Scientist: The target is a PIG-L family deacetylase from Acidobacteriota: MASIPNMETRILTVFAHPDDAEALAGGTLVTMVSKGAKVYLCIVTDGDKGTHDDSDPKERVIARRREEQTRAAAMLGAEVIWLGYEDGMVQPTLELRKDLVRVIRQVRPHIVLTHDPTVWFRHGAYINHPDHRAVGQAAVEALYPAVKKAGIFPELAAAGFAPHVPEELWLAGTDEPNRFFDIAPVFEQKMALLACHASQFPLEKAQVVFCRLAEEAGRPQGLEAAESFRVIRLGPRTVDLLAAQFSSPGEPEE

The starting nanobody, numbered sequentially along its chain, is: QVQLQESGGGLVQAGGSLRLSCAASGSNFNDYAFDWDRQAPGKQRELVATISRDGRARYADSVKGRFTISRDNAKNTVYLQMNSLKPEDTAVYYCNAIRLTGDYDYEDYWGQGTQVTVSS

Predicted starting complex, target first:
């Protein structure tokens, strides 16, 4: 029915490693799914360096991390798209940019969520992972101008991947947040997502670290626990996603 | 590198109060968040209270309303004020200094602990 609005908001995450989407946006993603959004998780690497055991075969690390990500994705009802790049070695090449153009055109997302490529130092304390910057850079470059112009990677349009313009770009891990999601109501659900990544996050460590990160993100807005993003408008609005997605003050539920 | 020394533990009757202190040396105290954890015999160590770099406190449900964590940055000291103590509060109490060092990674330092014993 052309007169009934499309209620399905499509969210594509583009992150470097298994667990990044849950760590950076897990509460936000849970909330958006509860409001009818469909999530697609594009993961650029297999996380093949994510082991403390030097004798652990690469193939076993990959299999374990893919299984962990699959469990987290199932809790979100999300599809997972793997690009197979090498953990620790990602560069923002034309090849990666083309892969991301293809994924964005295939999914046709309203929102693309990725790393902020401008951040060298996180929390004023440590060096941001180079894969985060590389993936974020390639995703931003894919979004403008390539994804909307059939002529930049003409073989993609010829293969049936028609141009697309998402409505918003959300940058996670940013020093310049302009959007804050109250995740206190869903914090336990975020922790359940993170618990799927057992090889990466022992439960007690995850509790301490992610609770502190959520408190820090909430402070500018007086929220007990938040996730924050730098949001950039890219294209014409077809749905008012923002009005439907924020918790309001004075939220007693009955 | 941070060295932590707890003090103020001891024997106290139920309903009583104790104040634990954690003196820090050897680094920039202001760069760390601090936890008080406790471990009873035969149990896993559990988080009791935490205080962020800027002084925001959070508490385990079992101690909320009875315990208060605070920090004095001028004295490089963290405190745990424990009121209305119960026998189940009996444990070794540890001070822990924490700083983030990477993607979801951290360095931490632990004190040697101080015994708190609450008699019925």
């Amino acid at each position: 029915m052309a007169s009934i609005p499309n209620m399905e908001t499509r969210i594509l995450t583009v992150f470097a490693h298994p667990d990044d989407a849950e760590a950076l946006a897990g509460g936000t993603l849970v909330t958006m799914v509860s409001k009818g959004a469909k999530v697609y998780l594009c993961i650029v690497t297999d996380g093949d360096k994510g082991t403390h055991d030097d004798s652990d075969p690469k193939e076993r690390v990959i299999a374990r991390r893919r299984e962990e990500q699959t469990r987290a994705a199932a809790m979100l009802g999300a599809e997972v798209i793997w690009l197979g790049y090498e953990d620790g070695m990602v560069q923002p090449t034309l090849e990666l940019r083309k892969d991301l153009v293809r994924v964005i055109r295939q999914v046709r997302p309203h929102i693309v969520l990725t790393h902020d490529p401008t951040v060298w130092f996180r929390h004023g304390a440590y060096i941001n992972h180079p894969d985060h910057r590389a993936v974020g850079q390639a995703a931003v470059e894919a979004l403008y101008p390539a994804v909307k112009k059939a002529g930049i990677f003409p073989e993609l349009a010829a293969a049936g991947f028609a141009p697309h313009v998402p409505e918003e770009l959300w940058l996670a891990g940013t020093d310049e947040p302009n959007r804050f999601f109250d995740i206190a109501p869903v914090f336990e659900q975020k922790m359940a997502l993170l618990a799927c990544h057992a090889s990466q996050f022992p439960l007690e460590k995850a509790q301490v670290v992610f609770c502190r990160l959520a408190e820090e993100a909430g402070r500018p807005q007086g929220l007990e626990a938040a996730e924050s993003f730098r949001v950039i408008r890219l294209g014409p609005r077809t749905v008012d996603l923002l009005a439907a997605q924020f918790s309001s003050p004075g939220e007693p539920e009955e | 590198q941070v060295q932590l020394q707890e003090s103020g533990g001891g024997l106290v009757q139920a309903g009583g109060s104790l104040r634990l202190s954690c003196a820090a040396s050897g680094s920039n105290f202001n760069d760390y968040a601090f936890d008080w954890d406790r471990q009873a015999p035969g149990k896993q160590r559990e988080l009791v209270a935490t205080i962020s770099r800027d002084g925001r406190a959070r508490y385990a449900d079992s101690v909320k309303g009875r315990f208060t964590i605070s920090r004095d940055n001028a004295k490089n000291t963290v405190y745990l004020q424990m009121n209305s103590l119960k026998p189940e509060d009996t444990a070794v109490y540890y001070c822990n200094a924490i700083r983030l060092t990477g993607d979801y990674d951290y360095e931490d330092y632990w004190g040697q602990g101080t015994q708190v014993t609450v008699s019925s």

Colleague: All structures and binding changes here are computed, not measured, and reflect how a structure prediction model rates each variant's interface.

Scientist: We begin with Ser52→Asn and Arg53→Gly in the binder's CDR2. Ser52 has no stable contact, and Arg53 grazes target His123. What happens?

Colleague: The pair is predicted to be harmless, but no gain. Asn52 hydrogen-bonds to target Arg212 and Glu215, while Gly53 makes no lasting contact. The starting design remains our template.

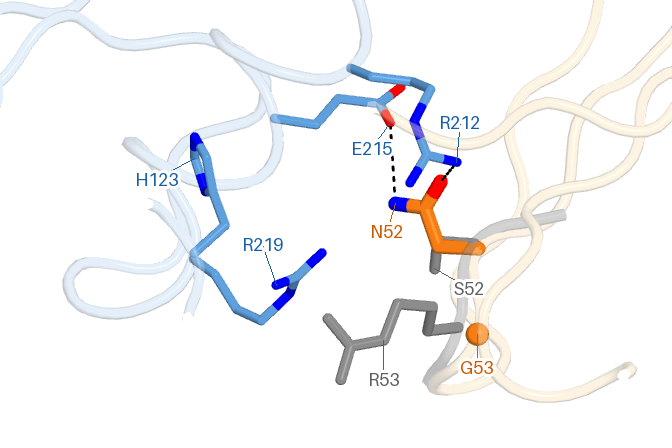
Ser52→Asn and Arg53→Gly near target His123, Arg212 and Glu215, with old side chains gray, new ones orange and target residues blue. Throughout, dashed lines are the polar contacts of just the one model drawn; a bond that most other predictions lack is treated as absent in the text.

Scientist: What about Asp54→Tyr with Arg58→Tyr? These CDR2 residues form salt bridges with target Arg219 and Glu215, respectively, and Arg58 also rests against target Cys211.

Colleague: That scores below the template, with no reliable placement of the binder. Neutral rings cannot keep those charge pairs, which may explain it, though either change could be responsible.

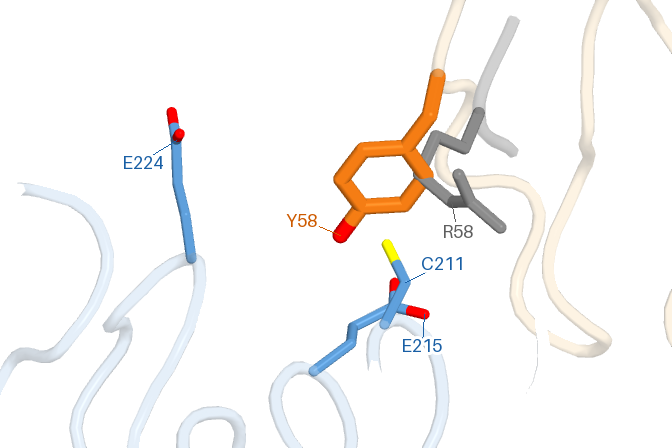
Arg58→Tyr beside target Cys211, Glu215 and Glu224.

Scientist: In CDR3, take Thr101→Ile and Asp103→Asn. Thr101 brushes target Tyr126, while Asp103 pairs with target Arg122 and hydrogen-bonds to His132.

Colleague: The modelled interface rates about the same, so the template stays. Ile101 still only brushes Tyr126. Asn103 trades the salt bridge for hydrogen bonds to target Asn128 and the His129 backbone, perhaps an even exchange.

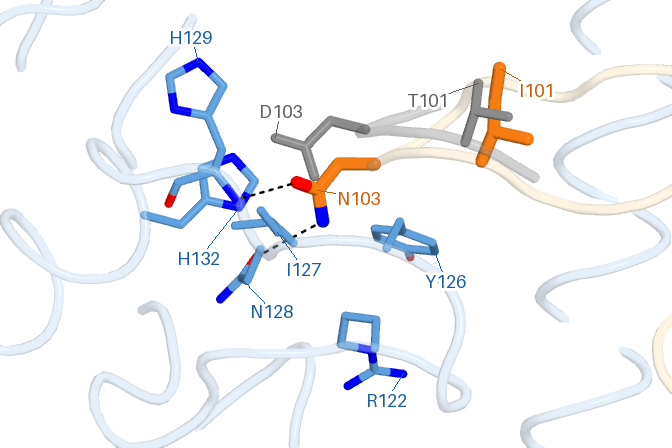
Thr101→Ile and Asp103→Asn among target Arg122, Tyr126, Asn128, His129 and His132.

Scientist: And Thr50→Ser with Tyr104→Arg? Thr50 in CDR2 hydrogen-bonds to target Arg212, and Tyr104 in CDR3 nestles against target Ala23, Phe201 and Phe210.

Colleague: The predicted effect is negative, and the binding pose becomes uncertain. A charge probably suits that nonpolar pocket poorly, but Ser50 may contribute too.

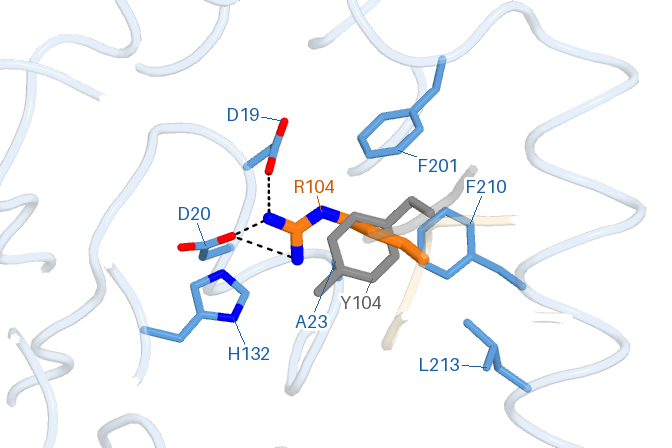
Tyr104→Arg near target Asp20, Ala23, Phe201 and Phe210.

Scientist: How does Tyr104→Leu alone fare in that pocket?

Colleague: It is also a poorer predicted binder, without a dependable pose. Hydrophobicity alone seems insufficient: both leucine and arginine lack the aromatic ring that fits against the target's phenylalanines.

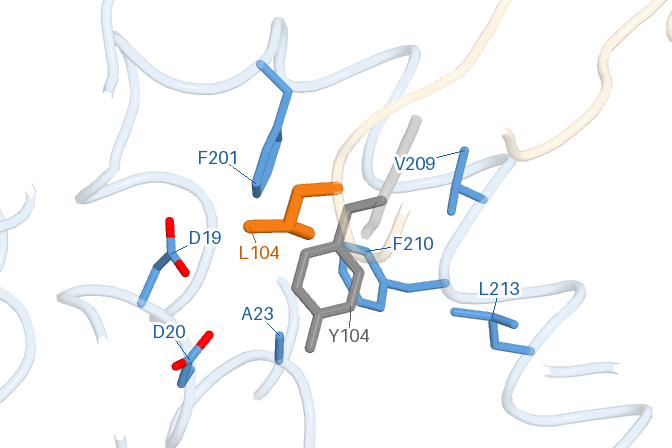
Tyr104→Leu near target Ala23, Phe201 and Phe210.

Scientist: Next come Ala33→Phe in CDR1 and Thr101→Ile. Ala33 touches target Arg212, and Thr101 has its faint contact with Tyr126.

Colleague: The modelled interface improves greatly, and this becomes the template. Phe33 lies against target Arg212 and Glu216, and Ile101 now presses on Tyr126, although binder Thr50 and Asp103 lose hydrogen bonds. A ring covering arginine's flat face is a plausible reason, but this step doesn't separate the changes.

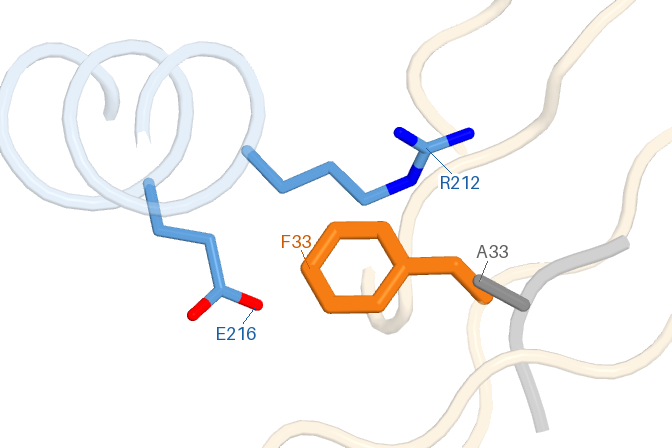
Ala33→Phe beside target Arg212 and Glu216.

Scientist: Ile98 in CDR3 also leans on target Arg212. What does Ile98→Trp do?

Colleague: It is predicted to be very harmful, leaving no trustworthy pose. Tryptophan is probably too bulky to fit against that helix.

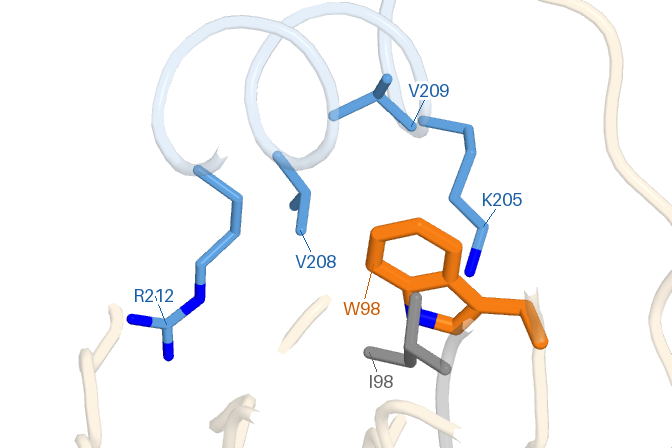
Ile98→Trp near target Lys205, Val208, Val209 and Arg212.

Scientist: And Phe33→Tyr, where the ring meets target Arg212 and Glu216?

Colleague: The predicted effect is neutral, so Phe33 stays. Tyrosine keeps the packing and adds a hydrogen bond to Glu216, suggesting that the shared ring matters more than the hydroxyl.

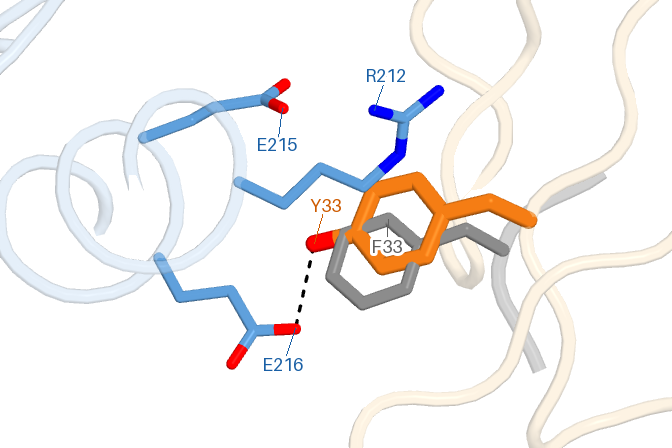
Phe33→Tyr beside target Arg212, Glu215 and Glu216.

Scientist: Arg56 in CDR2 only skims target Glu215, Leu223 and Glu224. What about Arg56→Glu?

Colleague: It scores far below the template. Glu56 settles against target Arg219 and the binder shifts, losing the Ile101 packing and a hydrogen bond from Tyr104 to target Asp20. Repulsion from the target's glutamates may drive the move.

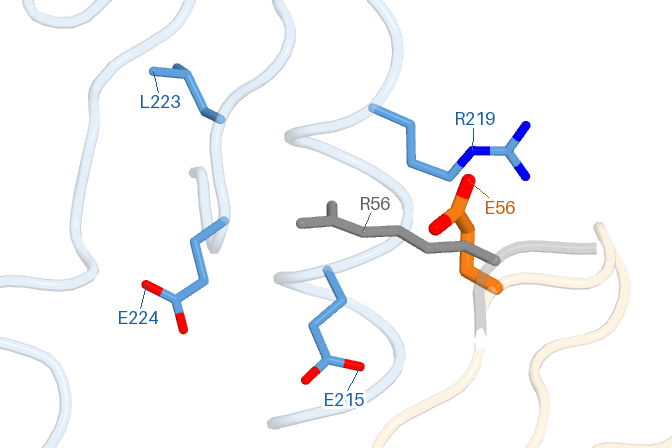
Arg56→Glu among target Glu215, Arg219, Leu223 and Glu224.

Scientist: Suppose we combine Thr50→Trp and Arg99→Pro. Thr50 now hardly reaches target Arg212, and Arg99 in CDR3 has no consistent partner.

Colleague: The modelled interface deteriorates sharply, and no pose is convincing. Tryptophan could crowd Arg212, or proline could distort CDR3; we cannot tell which.

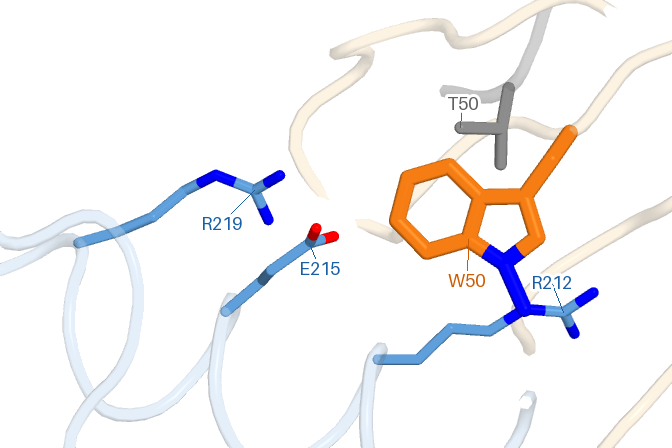
Thr50→Trp near target Arg212, Glu215 and Arg219.

Scientist: What of Asp31→Arg in CDR1? The aspartate lightly touches target His123.

Colleague: That is a much poorer predicted binder. Arg31 grazes target Gly124 and Ala125, and the pose shifts, bringing binder Asp54 near the like-charged target Glu216 and loosening CDR3 contacts. Such faint contacts at position 31 don't explain the shift.

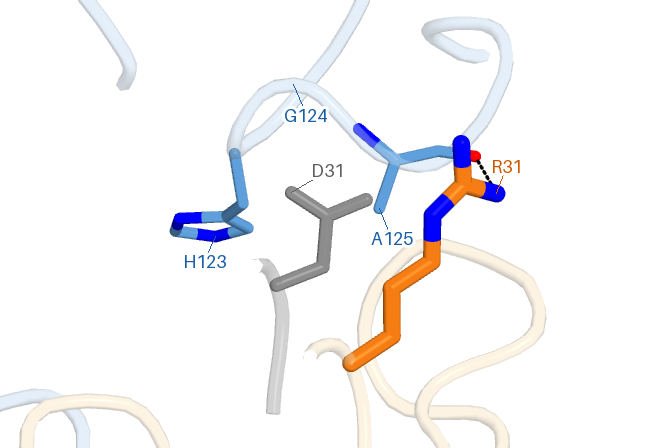
Asp31→Arg beside target His123, Gly124 and Ala125.

Scientist: Now Ser52→Asp with Asp103→Gly. Ser52 just reaches target Glu215, and Asp103 rests on target His129.

Colleague: The predicted effect is strongly negative. Asp52 forms salt bridges with target Arg212 and Arg219 but sits near Glu215, while Gly103 scarcely touches anything. The binder moves, and its Asp35 switches from target Arg212 to Lys205. Either competition for Arg212 or a slacker CDR3 could be the cause.

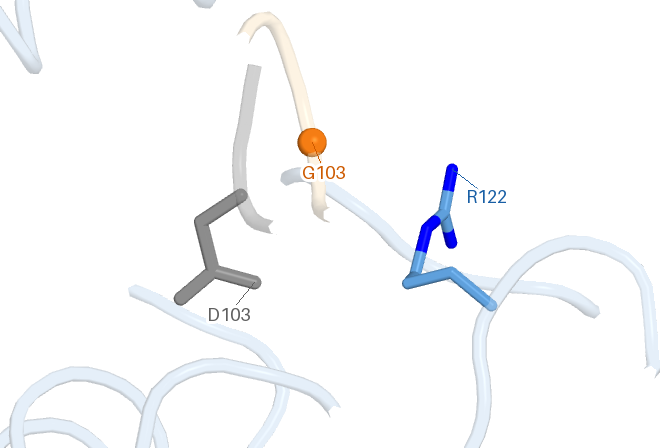
Asp103→Gly near target Arg122, with the old binder laid onto the new pose.

Scientist: Asn96, at the base of CDR3, makes no regular contact with the target. What does Asn96→Arg do?

Colleague: It is predicted to be helpful and joins the template. Arg96 forms a salt bridge with target Glu204, and binder Arg56 gains one with Glu215. The longer, positive side chain apparently reaches a charge that asparagine leaves unused.

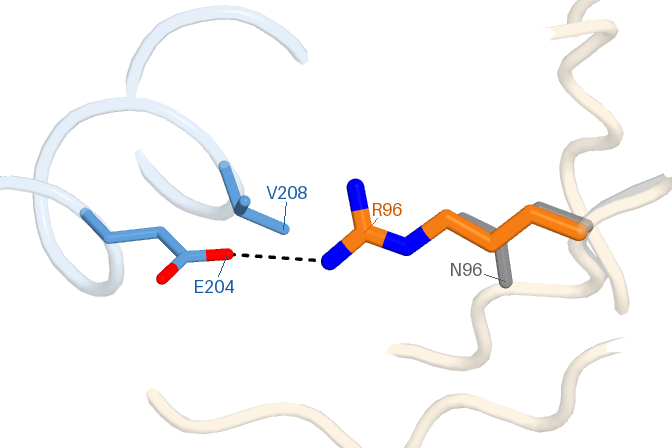
Asn96→Arg near target Glu204 and Val208.

Scientist: And Tyr106→Glu? That CDR3 ring covers target Lys205, Val208 and Val209.

Colleague: The variant scores far below the template. Glu106 still touches Val209 and pairs with target Arg212, but the other packing goes, as does the bridge from Arg96 to Glu204. A new charge pair seems a poor substitute for covering this nonpolar patch.

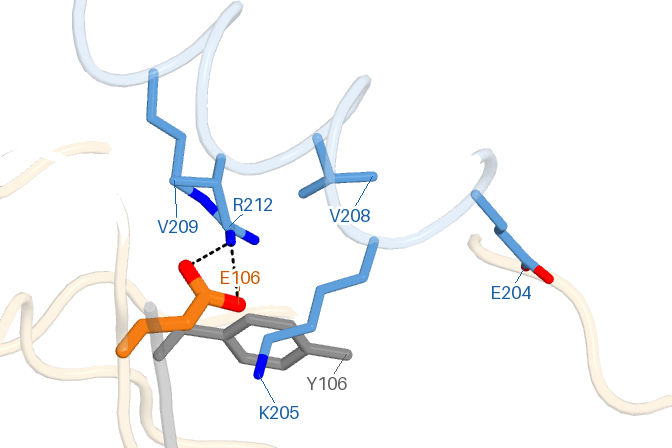
Tyr106→Glu among target Glu204, Lys205, Val208, Val209 and Arg212.

Scientist: What about Ile101→Val with Asp103→Asn? In this template, Ile101 only brushes target Tyr126, and Asp103 lies against target His129.

Colleague: The modelled interface improves, and both changes are kept. Val101 sits against Tyr126, while Asn103 hydrogen-bonds to target Asn128, His132 and the His129 backbone. An amide both donates and accepts hydrogen bonds, which may suit this site. Still, Asn103 brought no gain earlier alongside Ile101, when Asp103 had a salt bridge to give up, so neither change earns sole credit.

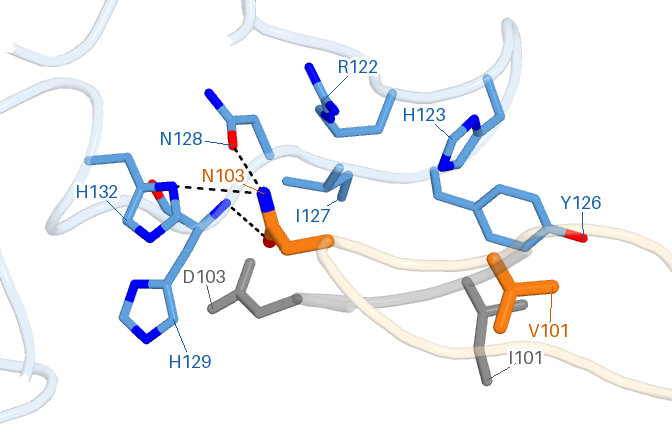
Ile101→Val and Asp103→Asn among target Tyr126, Asn128, His129 and His132.

Scientist: Which design is best overall?

Colleague: The one carrying Ala33→Phe, Asn96→Arg, Thr101→Val and Asp103→Asn. It is a far better predicted binder than the start, with a confidently modelled interface: QVQLQESGGGLVQAGGSLRLSCAASGSNFNDYFFDWDRQAPGKQRELVATISRDGRARYADSVKGRFTISRDNAKNTVYLQMNSLKPEDTAVYYCRAIRLVGNYDYEDYWGQGTQVTVSS

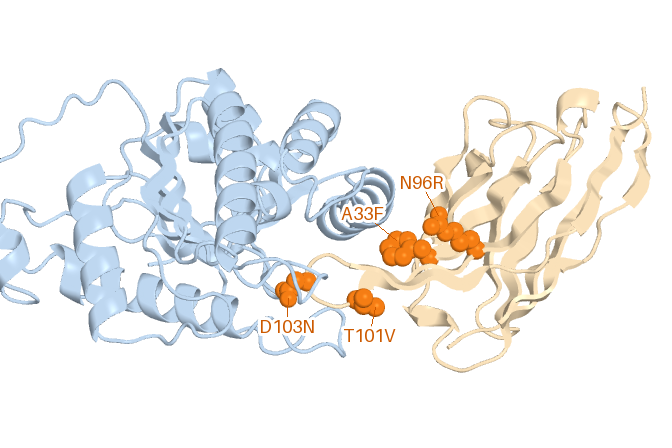
The final complex, with the target pale blue, the binder pale orange and side chains that differ from the start as orange spheres.

Scientist: So what does this target want from a binder?

Colleague: The predictions favor surrounding target Arg212 with an aromatic ring at binder position 33, the acidic Asp35, and aliphatic Ile98 and Leu100. They favor Tyr104 in the pocket formed by target Ala23, Phe201 and Phe210, and Tyr106 over target Val208 and Val209. Around these go complementary charges: binder Arg96 for target Glu204, Asp54 for Arg219, and Arg56 near Glu215. Binder Val101 and Asn103 together suit the target's stretch from Tyr126 to His132.

The predictions argue against removing the rings at 104 or 106, putting tryptophan at 98, or reversing the charges at 31 or 56. Extra hydrogen bonds or salt bridges are no guarantee of a gain, especially when packing or the pose is disturbed.